# Substitutions in a nanobody against a DUF6527 family protein

The target is a DUF6527 family protein from Pseudomonadota.

Target sequence: MGGFTRISSILEKSGGMIFFECPGCSMLHGVNVEAEGRPRWGWNGSVDKPTFTPSIMVQFEQGEPPCTDLEMAEKIHRGEVVQTRVAKVCHSFVTDGRIQFLNDCTHHLAGQTVVIPPLEDDA

Starting nanobody, numbered sequentially along the chain: QVQLVESGGGLVQAGGSLRLSCAASESILIRYNIGWFRQAPGPEREFVATISKDGFSDYYRNSVKGRFTISRDNAKNTVYLQMNNMKPEDTAVYYCAATRVFLTDNPELYDYWGQGTQVTVSS

Every structure and effect on binding described here is a computed prediction, not a measurement.

## G to M at position 55, N to Q at position 106

With these substitutions, the predicted complex seems more loosely bound. Binder G55 in CDR2 originally grazes target P66, C67 and T68, and N106 in CDR3 grazes target R38. Methionine may crowd a spot suited to glycine, but the mutant has no reliable pose to confirm this. The starting sequence remains the working design.

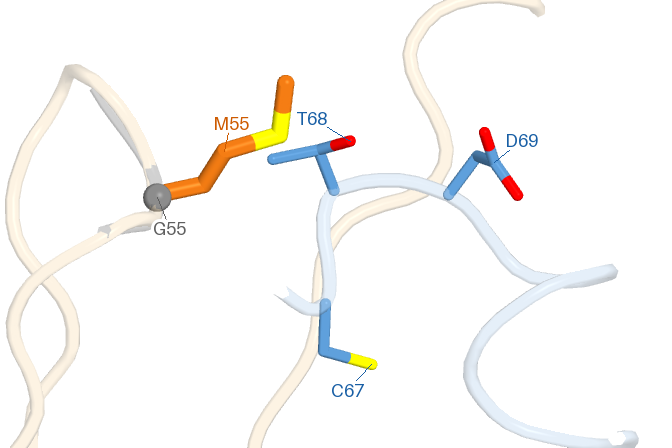
G to M at position 55, overlaid on the earlier pose near target C67, T68 and D69, with the old side chain gray, the new orange and target residues blue. Only one of the repeated predictions is pictured each time, with dashes for its possible hydrogen bonds; the text goes by what most predictions agree on, which may be fewer bonds.

## D to L at position 58, L to S at position 109

The takeaway for this pair is that predicted binding deteriorates, so it is dropped. Leucine cannot reproduce the salt bridge from CDR2's D58 to target R85, and serine lacks the nonpolar surface that CDR3's L109 rests against target F4 and F19. Either loss could matter; no dependable pose emerges.

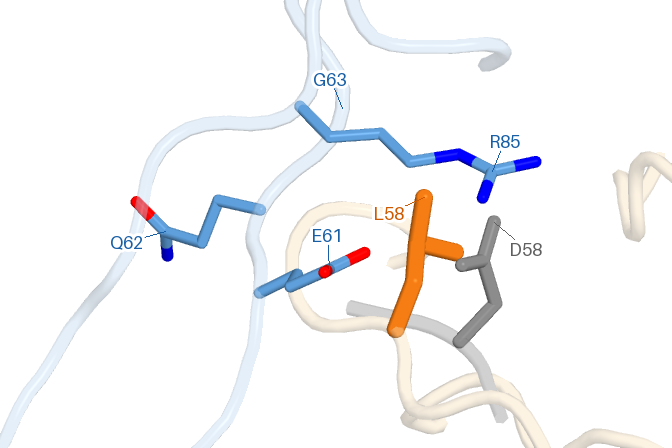
D to L at position 58, with target E61, Q62, G63 and R85.

## L to Q at position 109, D to L at position 111

According to the structural model, these CDR3 substitutions decrease binding, and neither is kept. Binder D111 only brushes target M1, G2 and F4. The pose becomes uncertain, but a polar residue again replaces L109, suggesting that the target's two phenylalanines prefer a hydrophobic partner.

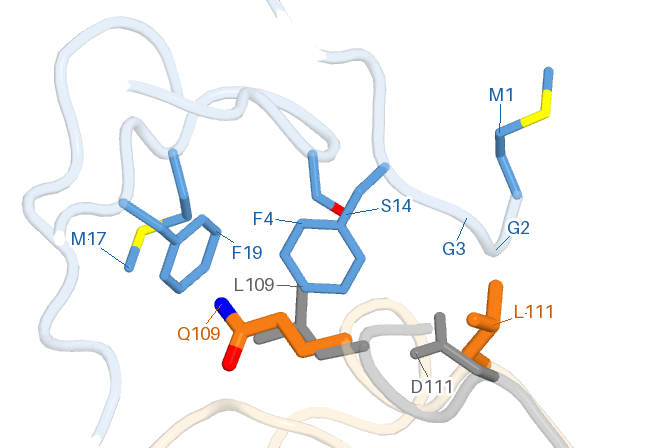
L to Q at position 109 and D to L at position 111, near target F4 and F19.

## K to F at position 53, S to T at position 57

If the binder undergoes these CDR2 substitutions, its complex is predicted to form far more readily. F53 gives up lysine's hydrogen bond to the target S26 backbone and lies against both S26 and M27, where a flat, nonpolar ring plausibly fits well. T57 touches target F60 more lightly than serine does.

Elsewhere, binder G55 gains a backbone hydrogen bond with target C67, while R100 switches its salt bridge from target E12 to E21 and bonds to the S26 backbone. The credit cannot be divided, and both substitutions enter the working design.

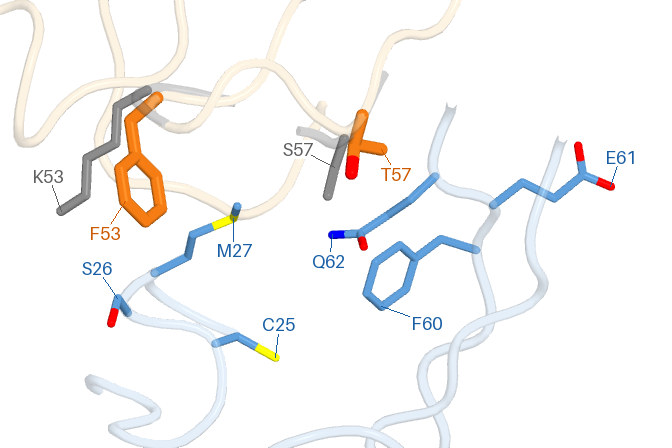
K to F at position 53 and S to T at position 57, with target S26, M27 and F60.

## I to F at position 51, F to N at position 56

With this CDR2 pair, the modelled complex seems more loosely bound, and the working design stands. Binder F51 makes fuller contact with target C67 than isoleucine does. N56 retains F56's contact with target Q62 and backbone bond with G63, but loses E64 and P66. Aromatic rings pack well against proline, so that loss may outweigh the gain.

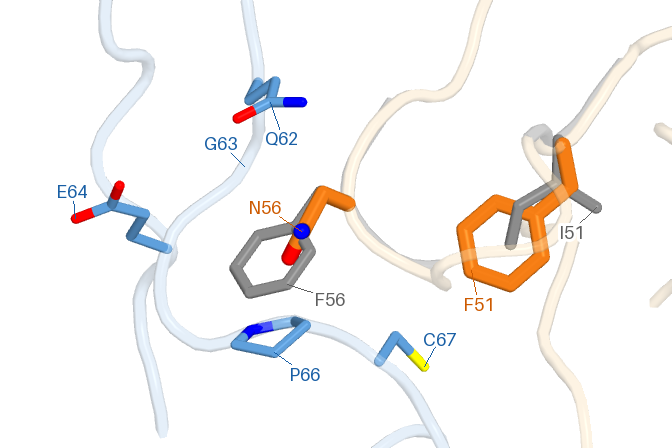
F to N at position 56 and I to F at position 51, with target Q62, P66 and C67.

## T to S at position 57, T to S at position 99

Here the takeaway is that predicted binding deteriorates sharply, so both threonines stay. Each substitution removes a methyl group. Binder T57 skims target F60, E61 and Q62, while T99 in CDR3 has no lasting target contact. These sparse contacts do not explain why the mutant lacks a reliable pose.

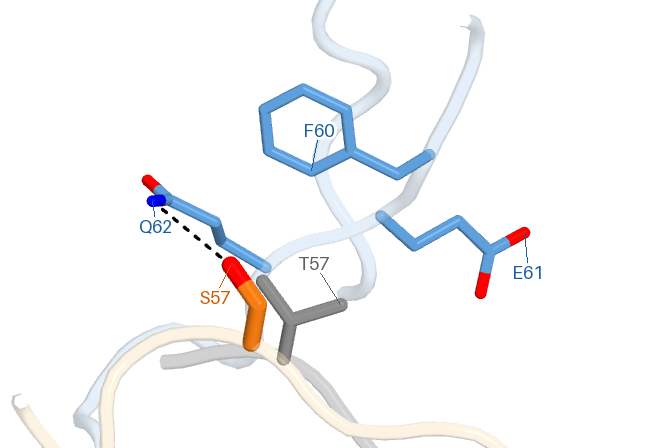
T to S at position 57, with target F60, E61 and Q62.

## F to K at position 53, R to K at position 100, Y to F at position 112

According to the structural model, these substitutions greatly decrease binding, and all are discarded. Binder K53 regains its bond to the target S26 backbone but loses M27. In CDR3, K100 keeps its hold on target L28 and pairs with D122, yet loses arginine's links to E21 and S26. Lysine probably cannot replace arginine's broader hydrogen-bonding group. F112 loses a faint touch on target D122.

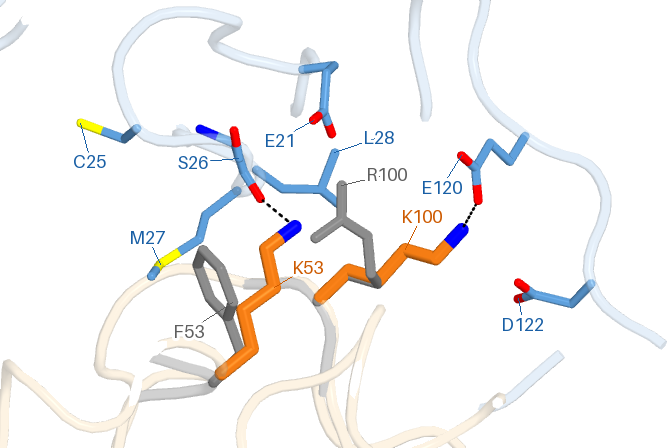
R to K at position 100 and F to K at position 53, with target E21, S26, M27 and D122.

## I to Y at position 28, F to R at position 53, D to F at position 111

If the binder takes these substitutions, its complex is expected to form much less readily, so none is kept. Binder Y28 in CDR1 newly reaches target L70, F111 adds target L28 to its F4 contact, and R53 bonds to the target C25 and S26 backbone. However, R53 no longer packs against S26, and binder R31, N33 and G55 lose contacts. A positive charge may suit position 53 less well than a ring.

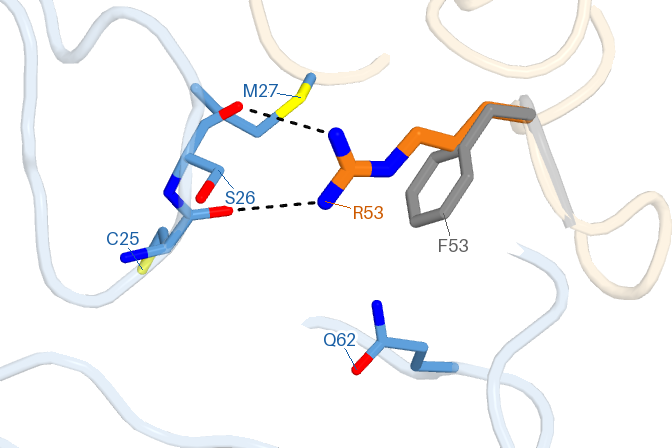
F to R at position 53 near target C25, S26 and M27, with the old binder overlaid on the new pose.

## S to T at position 52, T to S at position 57

With these CDR2 substitutions, the predicted complex seems more loosely bound, and both are set aside. Binder T52 settles against target M27 as N33 loses it, and S57 bonds to the target E61 backbone. The contacts offer no clear cause, though this second setback with serine at 57 suggests that threonine's branch helps.

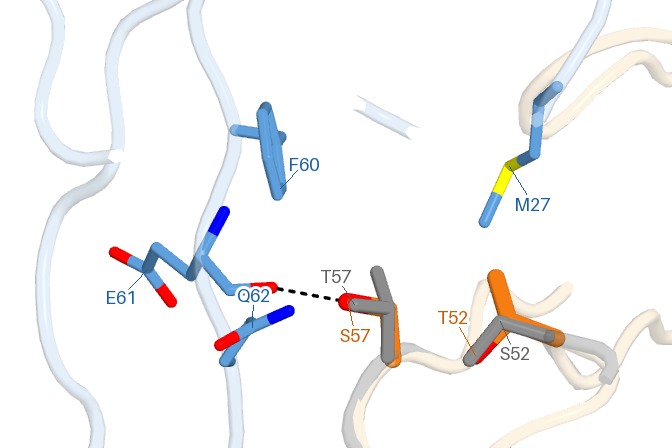
T to S at position 57 and S to T at position 52, with target M27, F60 and E61.

## Y to K at position 32, I to V at position 51, V to D at position 101

The takeaway for this trio is that computed binding deteriorates greatly, leaving the working design unchanged. Binder V101 in CDR3 nestles among target F4, F19 and L28. Aspartate forfeits that hydrophobic packing and brings negative charge near target E21, making it the likeliest cause. Binder K32 in CDR1 and V51 lose only marginal contacts, with target D122 and C67 respectively.

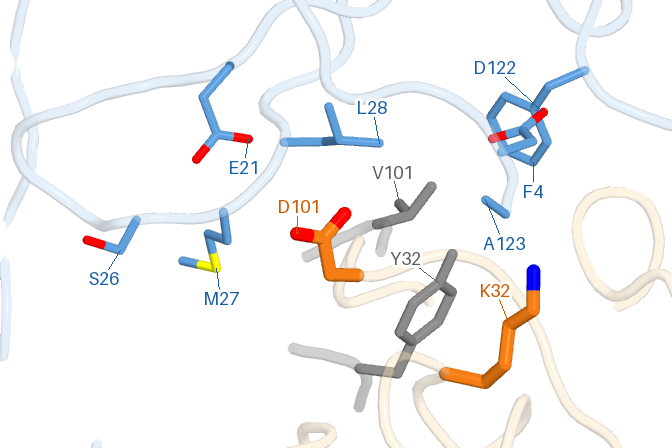
V to D at position 101 and Y to K at position 32, with target F4, E21, L28 and D122.

## F to V at position 56, E to Y at position 108

According to the structural model, this pair strongly decreases binding and is not retained. Binder V56 still meets target Q62, G63 and P66 but misses E64, and neighboring G55 loses its bond with target C67. Valine may be too small here. In CDR3, Y108 merely grazes target G3, as glutamate does.

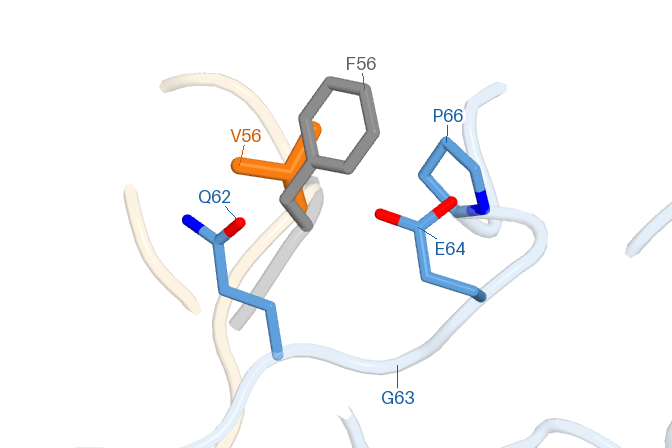
F to V at position 56, with target Q62, G63, E64 and P66.

## F to Y at position 56, T to A at position 57

If the binder undergoes these substitutions, its complex is predicted to form far less readily, so both are dropped. Binder Y56 preserves phenylalanine's contacts apart from target E64, while A57 retreats from target F60 and Q62. Tyrosine's added hydroxyl or the loss of threonine's branched, polar side chain could be responsible.

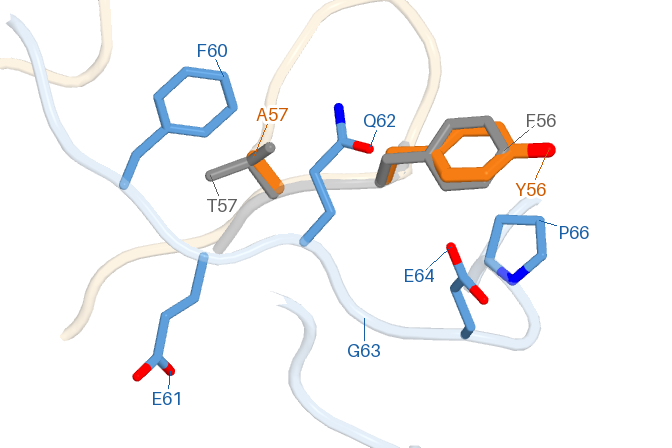
F to Y at position 56 and T to A at position 57, with target F60, Q62, E64 and P66.

## L to M at position 29, N to S at position 33, S to T at position 52

With these substitutions, the modelled complex seems more tightly bound, and all three join the working design. In CDR1, position 29 stays off the target, while S33 eases away from target M27. Binder T52 also lacks a steady contact.

The benefit may be indirect. Binder T57 now packs against target F60 and hydrogen-bonds to Q62, and D58 adds a backbone bond to target R85. The bond from binder G55 to target C67 disappears, so it seems dispensable.

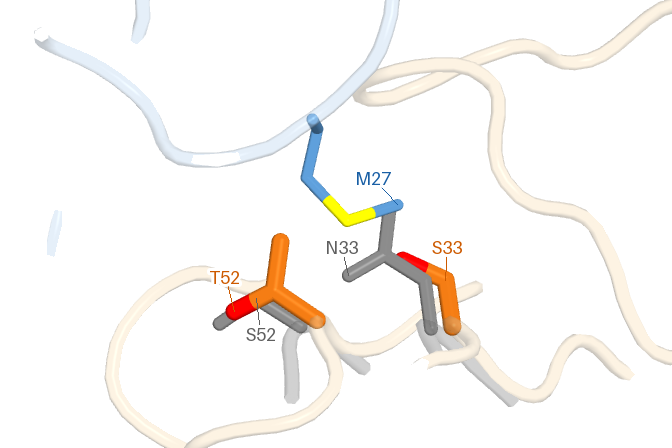
N to S at position 33 and S to T at position 52, with target M27.

## Y to W at position 32, L to M at position 109

The takeaway here is that predicted binding holds about steady, and the working design stays. Binder W32 loses tyrosine's contact with target A123. M109 covers target F4 and F19 just as leucine does, consistent with a site that accepts more than one hydrophobic side chain.

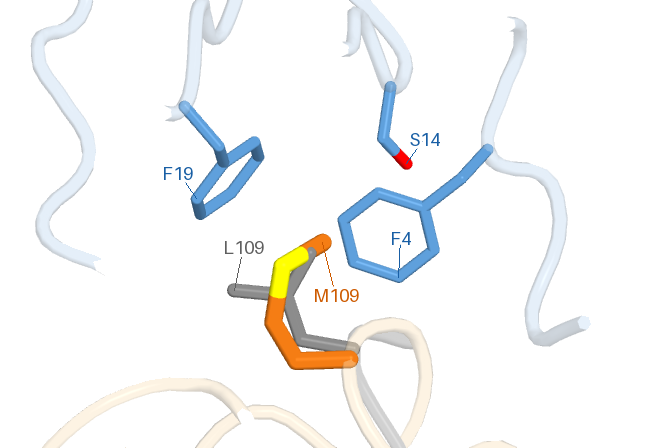
L to M at position 109, with target F4, S14 and F19.

## L to K at position 109, D to N at position 111

According to the structural model, these substitutions greatly decrease binding, and neither is adopted. Both original binder residues lie against target F4, and L109 also meets F19. No trustworthy pose results, but a charge beside these rings is probably unfavorable, in line with the serine and glutamine mutants.

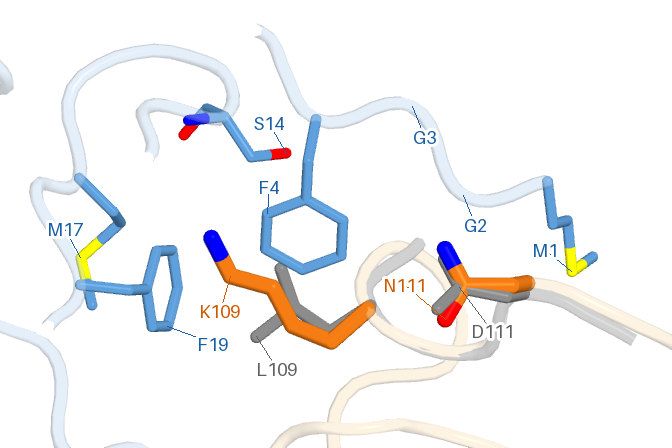
L to K at position 109 and D to N at position 111, overlaid on the earlier pose near target F4 and F19.

## T to V at position 57, R to I at position 100

If the binder takes this pair, its complex is expected to form much less readily, so it is discarded. Valine mimics binder T57's shape but lacks a hydroxyl to offer target Q62. Isoleucine cannot supply R100's salt bridge to target E21 or side-chain bond to S26. With the pose unresolved, either loss is a plausible cause.

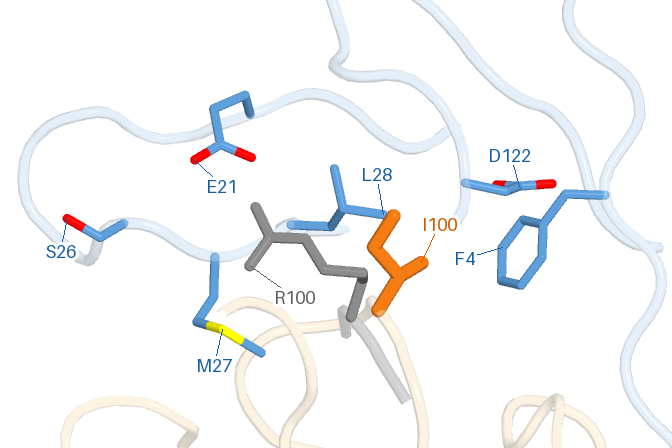
R to I at position 100, overlaid on the earlier pose near target E21, S26 and L28.

## F to D at position 56, T to H at position 57

With these substitutions, the predicted complex seems far more loosely bound, and both are left behind. Binder F56 rests on target P66 and T68, whereas D56 only brushes Q62. H57 still lies against target F60 and Q62 but loses threonine's hydrogen bond. Both losses probably contribute.

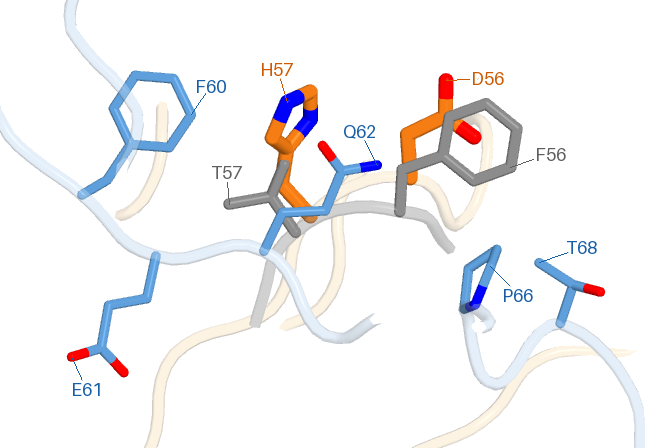
T to H at position 57 and F to D at position 56, with target F60, Q62, P66 and T68.

## I to S at position 30, S to G at position 33

The takeaway for this CDR1 pair is that predicted binding improves, and it enters the working design. Position 30 has no steady target contact before or after, and G33 grazes target M27 as serine does. Binder T52 now packs against M27, while R100 loses that contact. Smaller side chains may let the loops settle, though the contacts do not establish this.

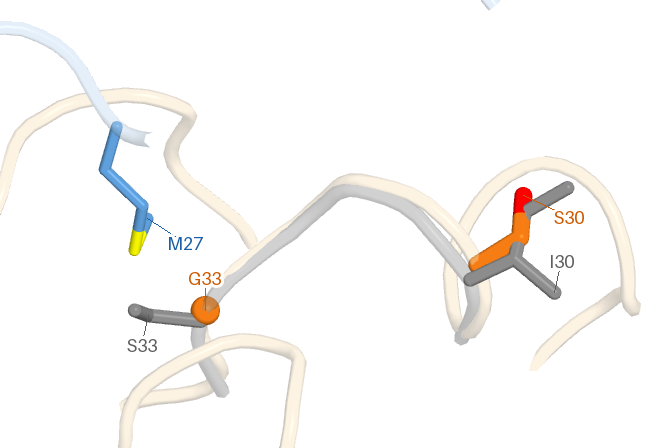
S to G at position 33 and I to S at position 30, with target M27.

## The final design

The best design carries M29, S30, G33, T52, F53 and T57. It has a confidently modelled interface and is predicted to bind far better than the start.

Final sequence: QVQLVESGGGLVQAGGSLRLSCAASESIMSRYGIGWFRQAPGPEREFVATITFDGFTDYYRNSVKGRFTISRDNAKNTVYLQMNNMKPEDTAVYYCAATRVFLTDNPELYDYWGQGTQVTVSS

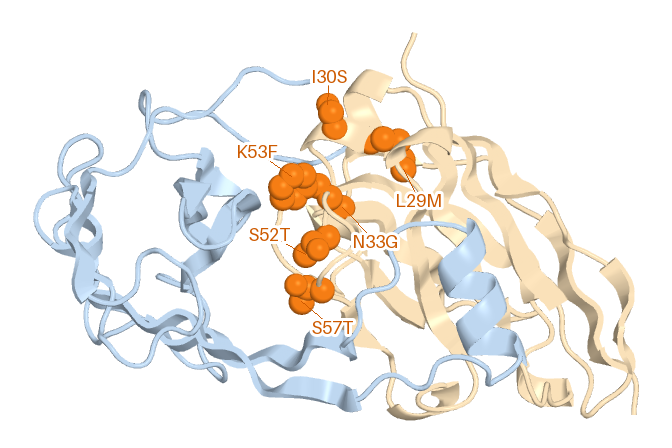
The final complex, with the target pale blue, the binder pale orange and side chains that differ from the start as orange spheres.

## What the predictions favor for this target

Because every mutant combines substitutions, preferences at single positions are inferences. In CDR3, the predictions favor hydrophobic residues against target F4 and F19: valine at 101, and leucine or methionine at 109. Binder R100 links target E21, S26 and L28. F102, never varied, bonds to the target L28 backbone and packs against M27, V58 and F60.

In CDR2, they favor phenylalanine at 53 over target S26 and M27, phenylalanine at 56 against target P66, and threonine at 57 to meet target F60 and Q62. Binder D58 pairs with target R85. Small residues seem to suit CDR1 positions 30 and 33. Untested contacts complete the interface, including binder R31 with target E120 and framework R19, Y80 and Q82 along the target helix at L70, E74 and H77.

The predictions argue against polar or charged residues at 101 and 109, positive charge at 53, and replacing F56, T57 or R100, even with close chemical relatives.